Designing a nanobody against the Reelin domain of Spondin-1

This site on the Reelin domain of mouse Spondin-1 posed a problem of mixed chemistry. Exposed hydrophobic side chains lay among polar groups and beside acidic loops, so a binder had to cover greasy surface without burying charges unpaired.

Target sequence: FSDETLDKVTKSEGYCSRILRAQGTRREGYTEFSLRVEGDPDFYKPGSSYRVTLSAAPPSYFRGFTLIALKENQEGDKEEDHAGTFQIIDEEETQFMSNCPVAVTESTPRRRTRIQVFWIAPPTGTGCVILKASIVQKRIIYFQDEGSLTKKLCEQDPTLDGVTDR

Starting nanobody: EVQLVESGGGLVQPGGSLTLSCAASGFTFSNSNMAWYRQAPGKKRELVAGISSLGGTMYMDSVKGRFTISRDNAKNSVYLQMNSLRAEDTAVYYCATVLYYDSGSGPYPGRIKLWGQGTLVTVSS

In silico complex, binder last:
Amino acid sequence: FSDETLDKVTKSEGYCSRILRAQGTRREGYTEFSLRVEGDPDFYKPGSSYRVTLSAAPPSYFRGFTLIALKENQEGDKEEDHAGTFQIIDEEETQFMSNCPVAVTESTPRRRTRIQVFWIAPPTGTGCVILKASIVQKRIIYFQDEGSLTKKLCEQDPTLDGVTDR
Amino acid sequence: EVQLVESGGGLVQPGGSLTLSCAASGFTFSNSNMAWYRQAPGKKRELVAGISSLGGTMYMDSVKGRFTISRDNAKNSVYLQMNSLRAEDTAVYYCATVLYYDSGSGPYPGRIKLWGQGTLVTVSS
Repeated sequence: FSDETLDKVTKSEGYCSRILRAQGTRREGYTEFSLRVEGDPDFYKPGSSYRVTLSAAPPSYFRGFTLIALKENQEGDKEEDHAGTFQIIDEEETQFMSNCPVAVTESTPRRRTRIQVFWIAPPTGTGCVILKASIVQKRIIYFQDEGSLTKKLCEQDPTLDGVTDR
Repeated sequence: EVQLVESGGGLVQPGGSLTLSCAASGFTFSNSNMAWYRQAPGKKRELVAGISSLGGTMYMDSVKGRFTISRDNAKNSVYLQMNSLRAEDTAVYYCATVLYYDSGSGPYPGRIKLWGQGTLVTVSS
């Protein structure tokens, strides 16, 4: 998707909360696509890093995607609605959106089955964060759901384990 | 005046060790996430290791257990300790960060990728 298209949509509808819509059909992605955090944790430690993988089950593929991290119950219309930061691994596959630098998008429109980035968890006091992806397979078909394209992580509460270390 | 300057590269034997350093200037280092990337001849530039402003580290599987990233905010520096070096570690190593700035156009910040000039590491018998 072009940077100008994202720029226009983001400015008119909210900060990164509305990933560029392809003109066409929205579908659920829960059977073909997955967003996974390595280790499948329910909790994050503030400041720790987590490997995040967005994948398509063969023979499925995608050309484009948007990946964001939102504080729970936020629409993402402001920068402060987002939490943590992404760290690019392979610049030929993934990049930050130029008009939405909290979001990761594809560097090229080629077919792919997998991308990977790190997510750096926010400081103490942020609470729960929801990682969300949208996938574009073709210009007229995109996927966005609350299931396989989302992952919720909550701030680790050291009192639940009875021991805090650093 | 904003810059990253790498040092510490050189020729080393397989199994050897090197420490790379990156000195930062012209921006608030303590608020920045820092990373090392490398580019071997004919290959794409890829992440090696990163360290958040809060000290959280990340490593690619190919270097985990052998390389250690650290930072010293008092010296505005980030380091990469490389142990048990292998021929496939031969590359130009780049220190990198992303700086965010107010674009003046509403709530969306702009960004600048900042790279150093690179330091060559050659692992050769």

All structures and outcomes here were computed, and none was tested by experiment. Numbering runs sequentially along each chain, not by an antibody scheme, and residues are the binder's unless assigned to the target.

Initially, the framework and CDR2 covered target Q87, I89, F118 and I120, while CDR3 reached target Y15, E79, F96 and P101. Each variant was made from the working design, the best so far, and compared with it.

Variant 1. M58F, V98R and P109T probably made no difference to binding, as modelled. In CDR2, F58 kept methionine's contacts with target S49, Q87, F118 and I120. In CDR3, V98 had only grazed target F96, whereas R98 lay against target F96 and P101 and hydrogen-bonded to the latter's backbone. T109 exchanged proline's contacts with target Y15 and E79 for hydrogen bonds to the target backbone at S98 and N99. Losses elsewhere, including K113's salt bridge to target E91, may have offset these gains. Nothing was kept.

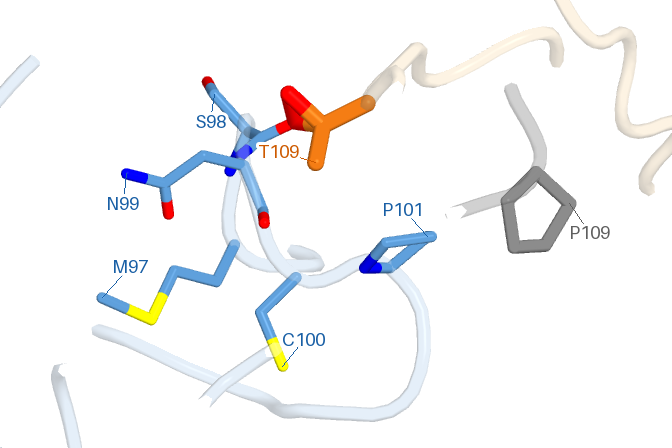
P109T near target S98, N99, C100 and P101, with the old binder overlaid on the new pose (old side chain gray, new orange, target blue). Dashes in these pictures mark polar contacts in a single prediction; only those that persist from model to model count as bonds in the text.

Variant 2. After M58F alone, the binder was predicted to hold the target far more loosely than the working design did. M58 had rested on the strand surface around target F118 and I120, but the variant could not be placed reliably and was dropped. Phenylalanine had fitted there in variant 1, so the contacts offered no explanation.

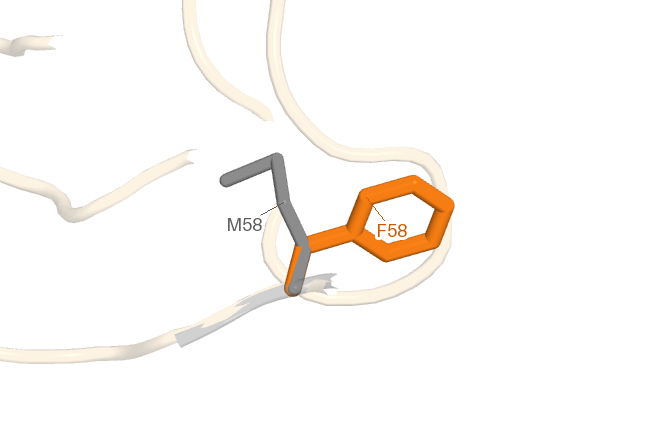
M58F with the old binder overlaid on the new pose, and no target residue near enough to draw.

Variant 3. Within the binder, M58V, Y59W and S105E sharply decreased predicted affinity. Y59 in CDR2 had bonded to target R51 through its backbone, and S105 in CDR3 had no steady partner. Valine may have been too short to replace methionine against target F118 and I120, but without a dependable pose or separate tests the cause stayed open.

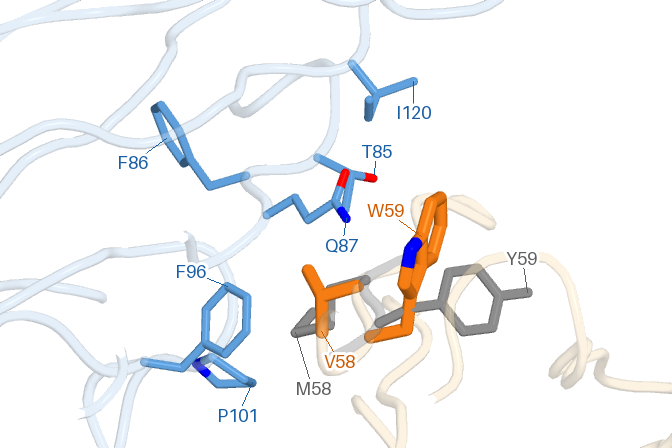
M58V and Y59W in overlay, with target Q87, F96, P101 and I120.

Variant 4. M58F, D102S and P107R probably left binding unchanged, according to the prediction. F58 again occupied methionine's patch, and CDR3 position 102 stayed out of steady contact. Where P107 had brushed target Y15 and E79, R107 formed a salt bridge with target D77 and bonded to its backbone. Y108 also gained contact with target H82 and V102. The new charge pair may have barely repaid the cost of shedding water, and the starting sequence remained the working design.

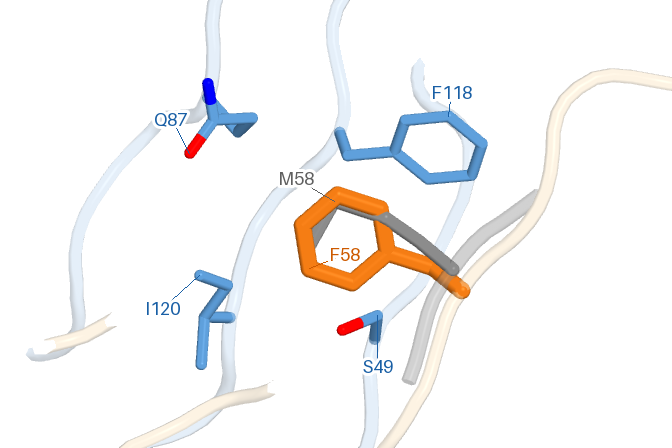
M58F beside target S49, Q87, F118 and I120.

Variant 5. After N33W, S52T and Y59M, the modelled grip was much looser, and no trustworthy pose emerged. N33 in CDR1 had hydrogen-bonded to target T85, and S52 in CDR2 to the backbone of target G47, both while touching target I120. Larger side chains might have crowded this polar rim, although their effect could not be separated from the substitution at 59, near target R51.

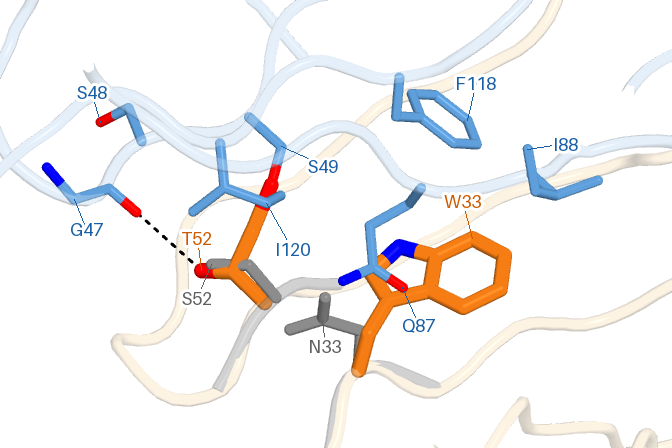
S52T and N33W in overlay, with target G47, S49, Q87 and I120.

Variant 6. On its own, P107R greatly lowered computed affinity. Proline's light contact with target Y15 and E79 gave way to an uncertain placement. The salt bridge seen in variant 4 was therefore a poor guide to this substitution in isolation.

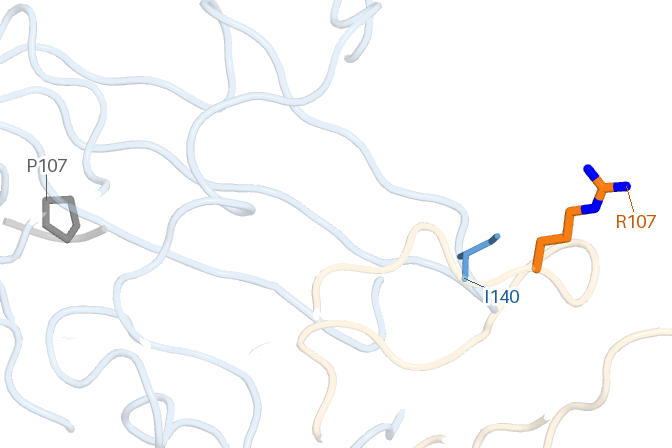
P107R in overlay, with target I140.

Variant 7. G56A, M58L and P109F were predicted to impair binding severely. G56 in CDR2 had skimmed target G47 and S49, M58 had covered the adjoining strand surface, and P109 had sat against target Y15, E79 and P101. Added bulk or branching could have disturbed any of these fits, but there was no credible pose to show which.

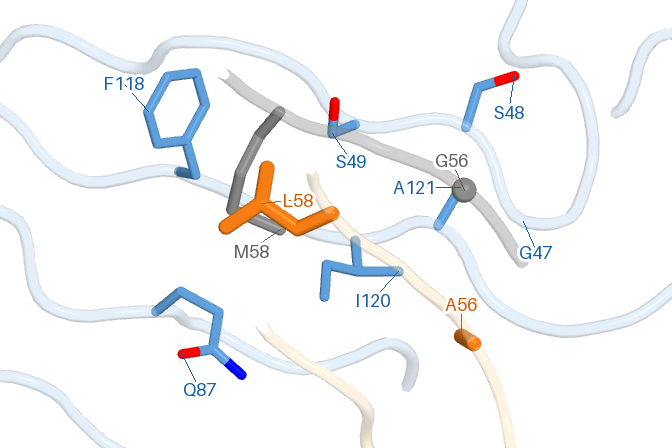
M58L and G56A beside target G47, S49, Q87, F118 and I120.

Variant 8. After P107M, the binder was expected to hold on far more weakly, and its position was unresolved. Both lone replacements of P107 had now fared badly despite its marginal contact with the target. This suggested that, in the starting loop, proline's rigid ring helped set the shape of CDR3.

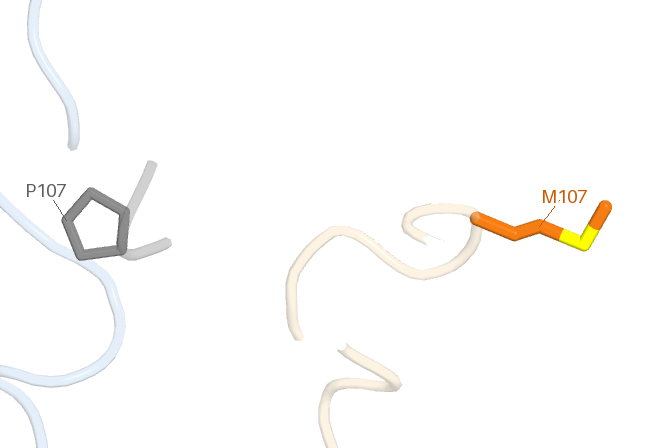
P107M in overlay, with no target residue close enough to show.

Variant 9. Together, M58F, P107R and I112L slightly increased predicted affinity. F58 covered target S49, Q87, F118 and I120, a partly hydrophobic patch that could suit an aromatic ring. R107 only skirted target D77, K78 and E79, and CDR3 position 112 had no steady contact before or after. The contacts did not explain the gain, but two individually harmful substitutions were evidently tolerated in this combination. All three entered the working design.

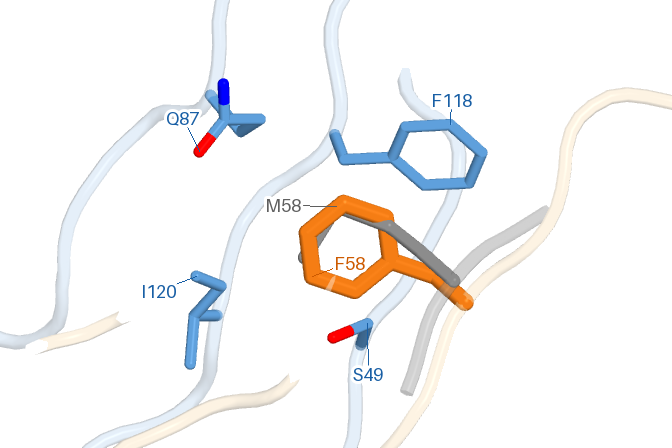
M58F with target S49, Q87, F118 and I120.

Variant 10. N31R, F58N and R107T probably impaired binding, judging by the prediction. N58 hydrogen-bonded to target S49 and Q87 but gave up the ring's contact with target I120. Y37 lost its bond to the target Q87 side chain, and M60 left target F118. Position 31 in CDR1 remained unengaged, and T107 only grazed target E79. Trading hydrophobic cover for polar bonds was a plausible cause, though not an isolated one.

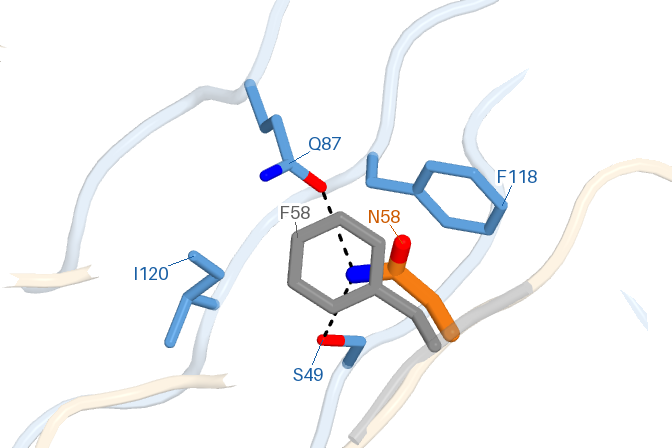
F58N beside target S49, Q87, F118 and I120.

Variant 11. After N33M, L54Y and R111W, the predicted hold was far weaker, with no reliable pose. Methionine lacked the amide with which N33 had bonded to target T85. Bulky aromatics replaced L54 in CDR2, which had met target G47 and P123, and R111 in CDR3, which had lain on target F96 and P101. Any of the three could have been responsible.

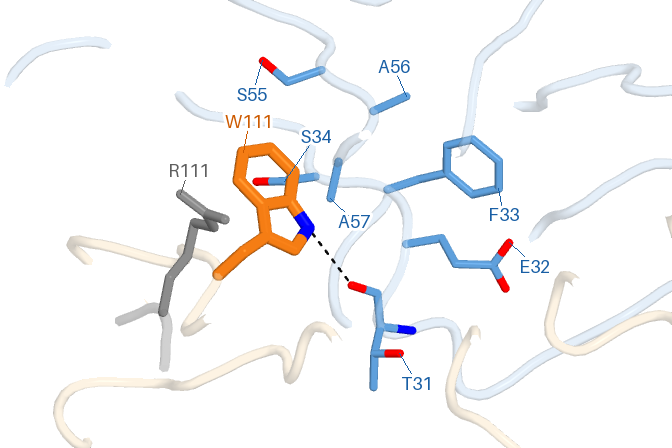
R111W in overlay, with target T31 to S34 and S55 to A57.

Variant 12. The single substitution P109T increased computed affinity. P109 had leaned on target E79, whereas T109 had no steady target contact. Elsewhere, V98 settled against target F96. The benefit therefore seemed indirect, perhaps because a small residue free of proline's ring let this version of CDR3 rearrange. T109 was carried forward.

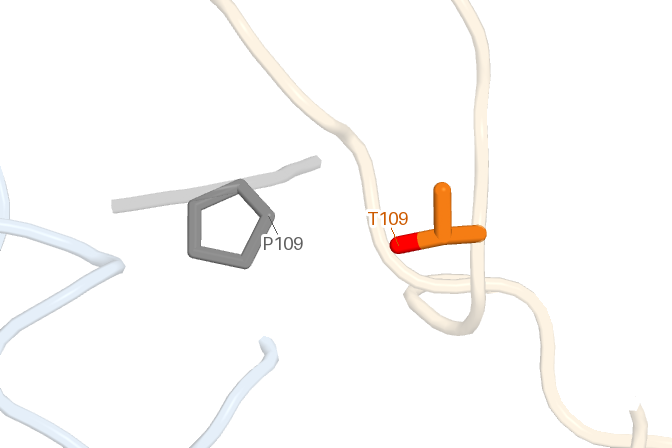
P109T in overlay, with no target residue within drawing distance.

Variant 13. V98R, D102G and G110P were predicted to improve binding greatly. R98 kept valine's contact with target F96 and extended to target P101, bonding to its backbone. Arginine suited such a spot in principle, with a hydrocarbon stem for the rings and a hydrogen-bond donor for the carbonyl. Positions 102 and 110 had no steady contacts before or after, but may have reshaped CDR3. R107 gained a backbone-to-backbone bond with target E79, and Y108 reached target C16 and K78. The credit belonged to the set, which joined the working design.

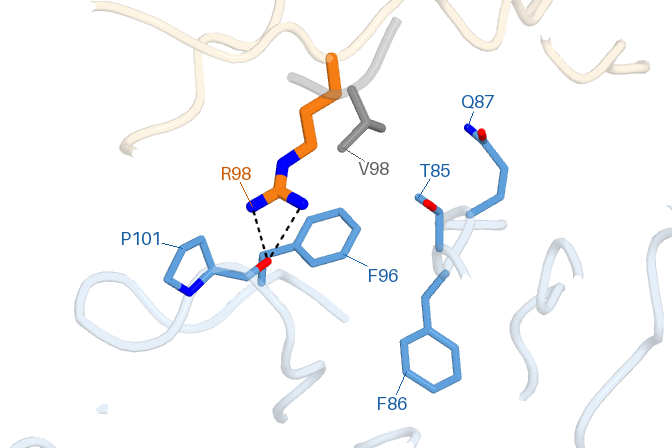
V98R beside target T85, Q87, F96 and P101.

Variant 14. After S32T, L99R and T109P, the binder was modelled as holding on much more loosely and could not be placed with confidence. Neither S32 in CDR1 nor L99 in CDR3 had steadily touched the target, but the T109 backbone had by now bonded to target E79. Restoring proline might have disrupted that geometry, consistent with variant 12, although the other substitutions could also have contributed.

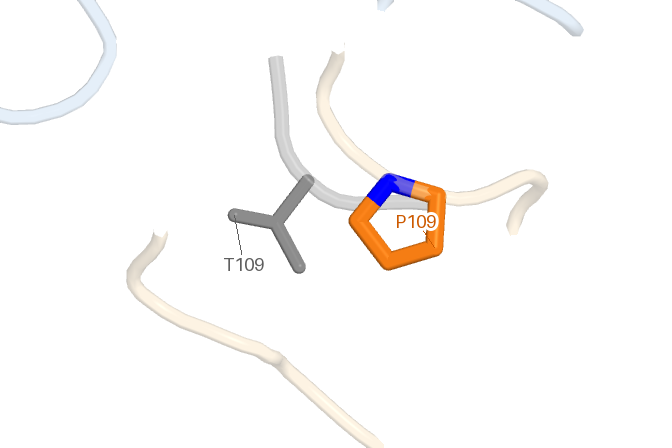
T109P in overlay, with no target residue near enough to appear.

Variant 15. R107Y decreased predicted affinity. Tyrosine rested on target Y15, but the backbone bond to target E79 disappeared. Farther away, K44 switched its salt bridge from target D90 to E92, and S52 lost its bond to target G47. The ring may have drawn the loop away from the target's acidic D77 and E79, so even a backbone contact could depend on the side chain.

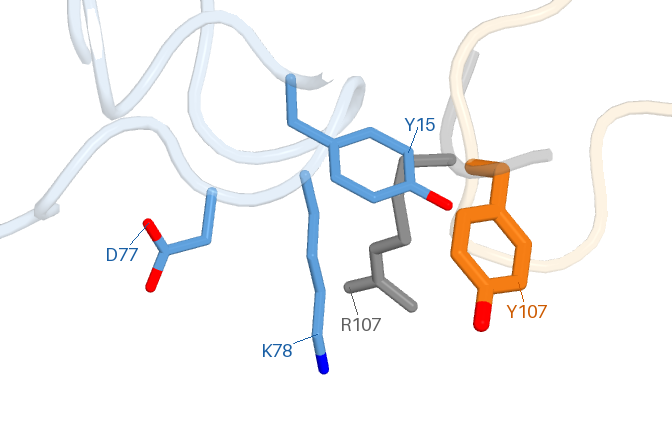
R107Y beside target Y15, D77 and K78.

Variant 16. R98E probably weakened binding, as computed. Glutamate merely brushed target F96 and lost target P101, consistent with a shorter side chain unable to donate a hydrogen bond. R107 lost its bond to target E79, while E46 and D61 came near like charges at target D90 and E38, respectively. This lone substitution supported a role for arginine at 98.

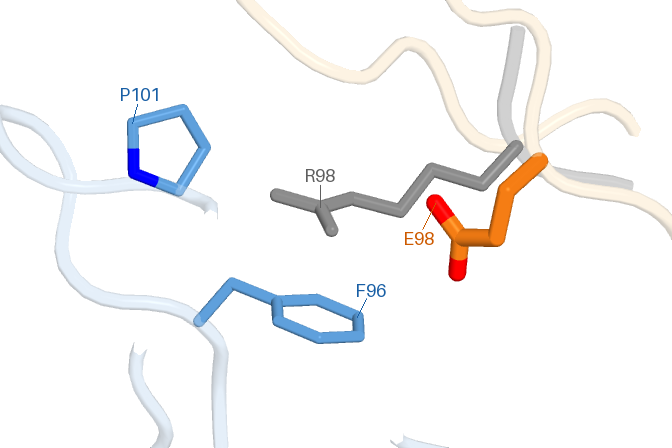
R98E beside target F96 and P101.

Variant 17. After A35T, R98V and Y108Q, the expected hold was far looser. Position 35 in CDR1 still only grazed target Q87, while V98 lost arginine's contacts. Y108 had nestled among target C16, K78, E79, H82, P101 and V102 and bonded to the backbone of target G76. Q108 instead bonded to the target backbone from S98 to C100, and Y37 lost its bonds to target Q87 and I88. The new polar contacts apparently could not replace the lost packing, though the blame could not be divided.

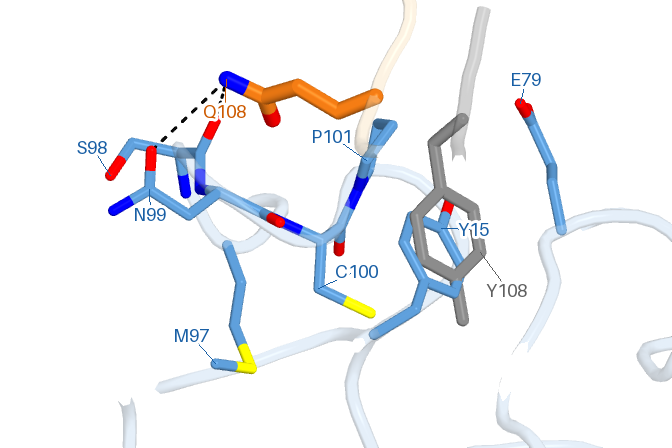
Y108Q beside target Y15, E79 and S98 to P101.

The best design was variant 13, predicted to bind far better than the start, with a confidently modelled interface. It carried M58F, V98R, D102G, P107R, P109T, G110P and I112L.

Final sequence: EVQLVESGGGLVQPGGSLTLSCAASGFTFSNSNMAWYRQAPGKKRELVAGISSLGGTFYMDSVKGRFTISRDNAKNSVYLQMNSLRAEDTAVYYCATRLYYGSGSGRYTPRLKLWGQGTLVTVSS

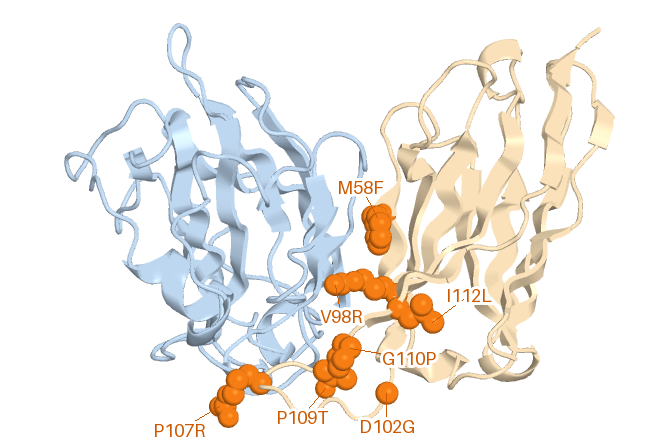
The final complex, with the target pale blue, the binder pale orange and the side chains that differ from the start as orange spheres.

The predictions favored hydrophobic cover from L47, F58 and M60 over target I89, F118 and I120, bordered by hydrogen bonds from Y37 and S52. Basic K44, R45 and K113 met target D90 and E91, while D61 paired with target R51 and R111 with target E79. Most of these positions were never varied alone, so their roles rested on modelled contacts.

In CDR3, the predictions favored arginine at 98 against target F96 and P101, a broad tyrosine ring at 108, and R107 and T109 with their backbones bonded to target E79. In that setting they disfavored an acid at 98, tyrosine at 107 and proline at 109. Combinations that enlarged N33 or put valine, leucine or asparagine at 58 also fared poorly. Even F58 and R107 were favored only in company, so each side chain had to be judged together with the loops around it.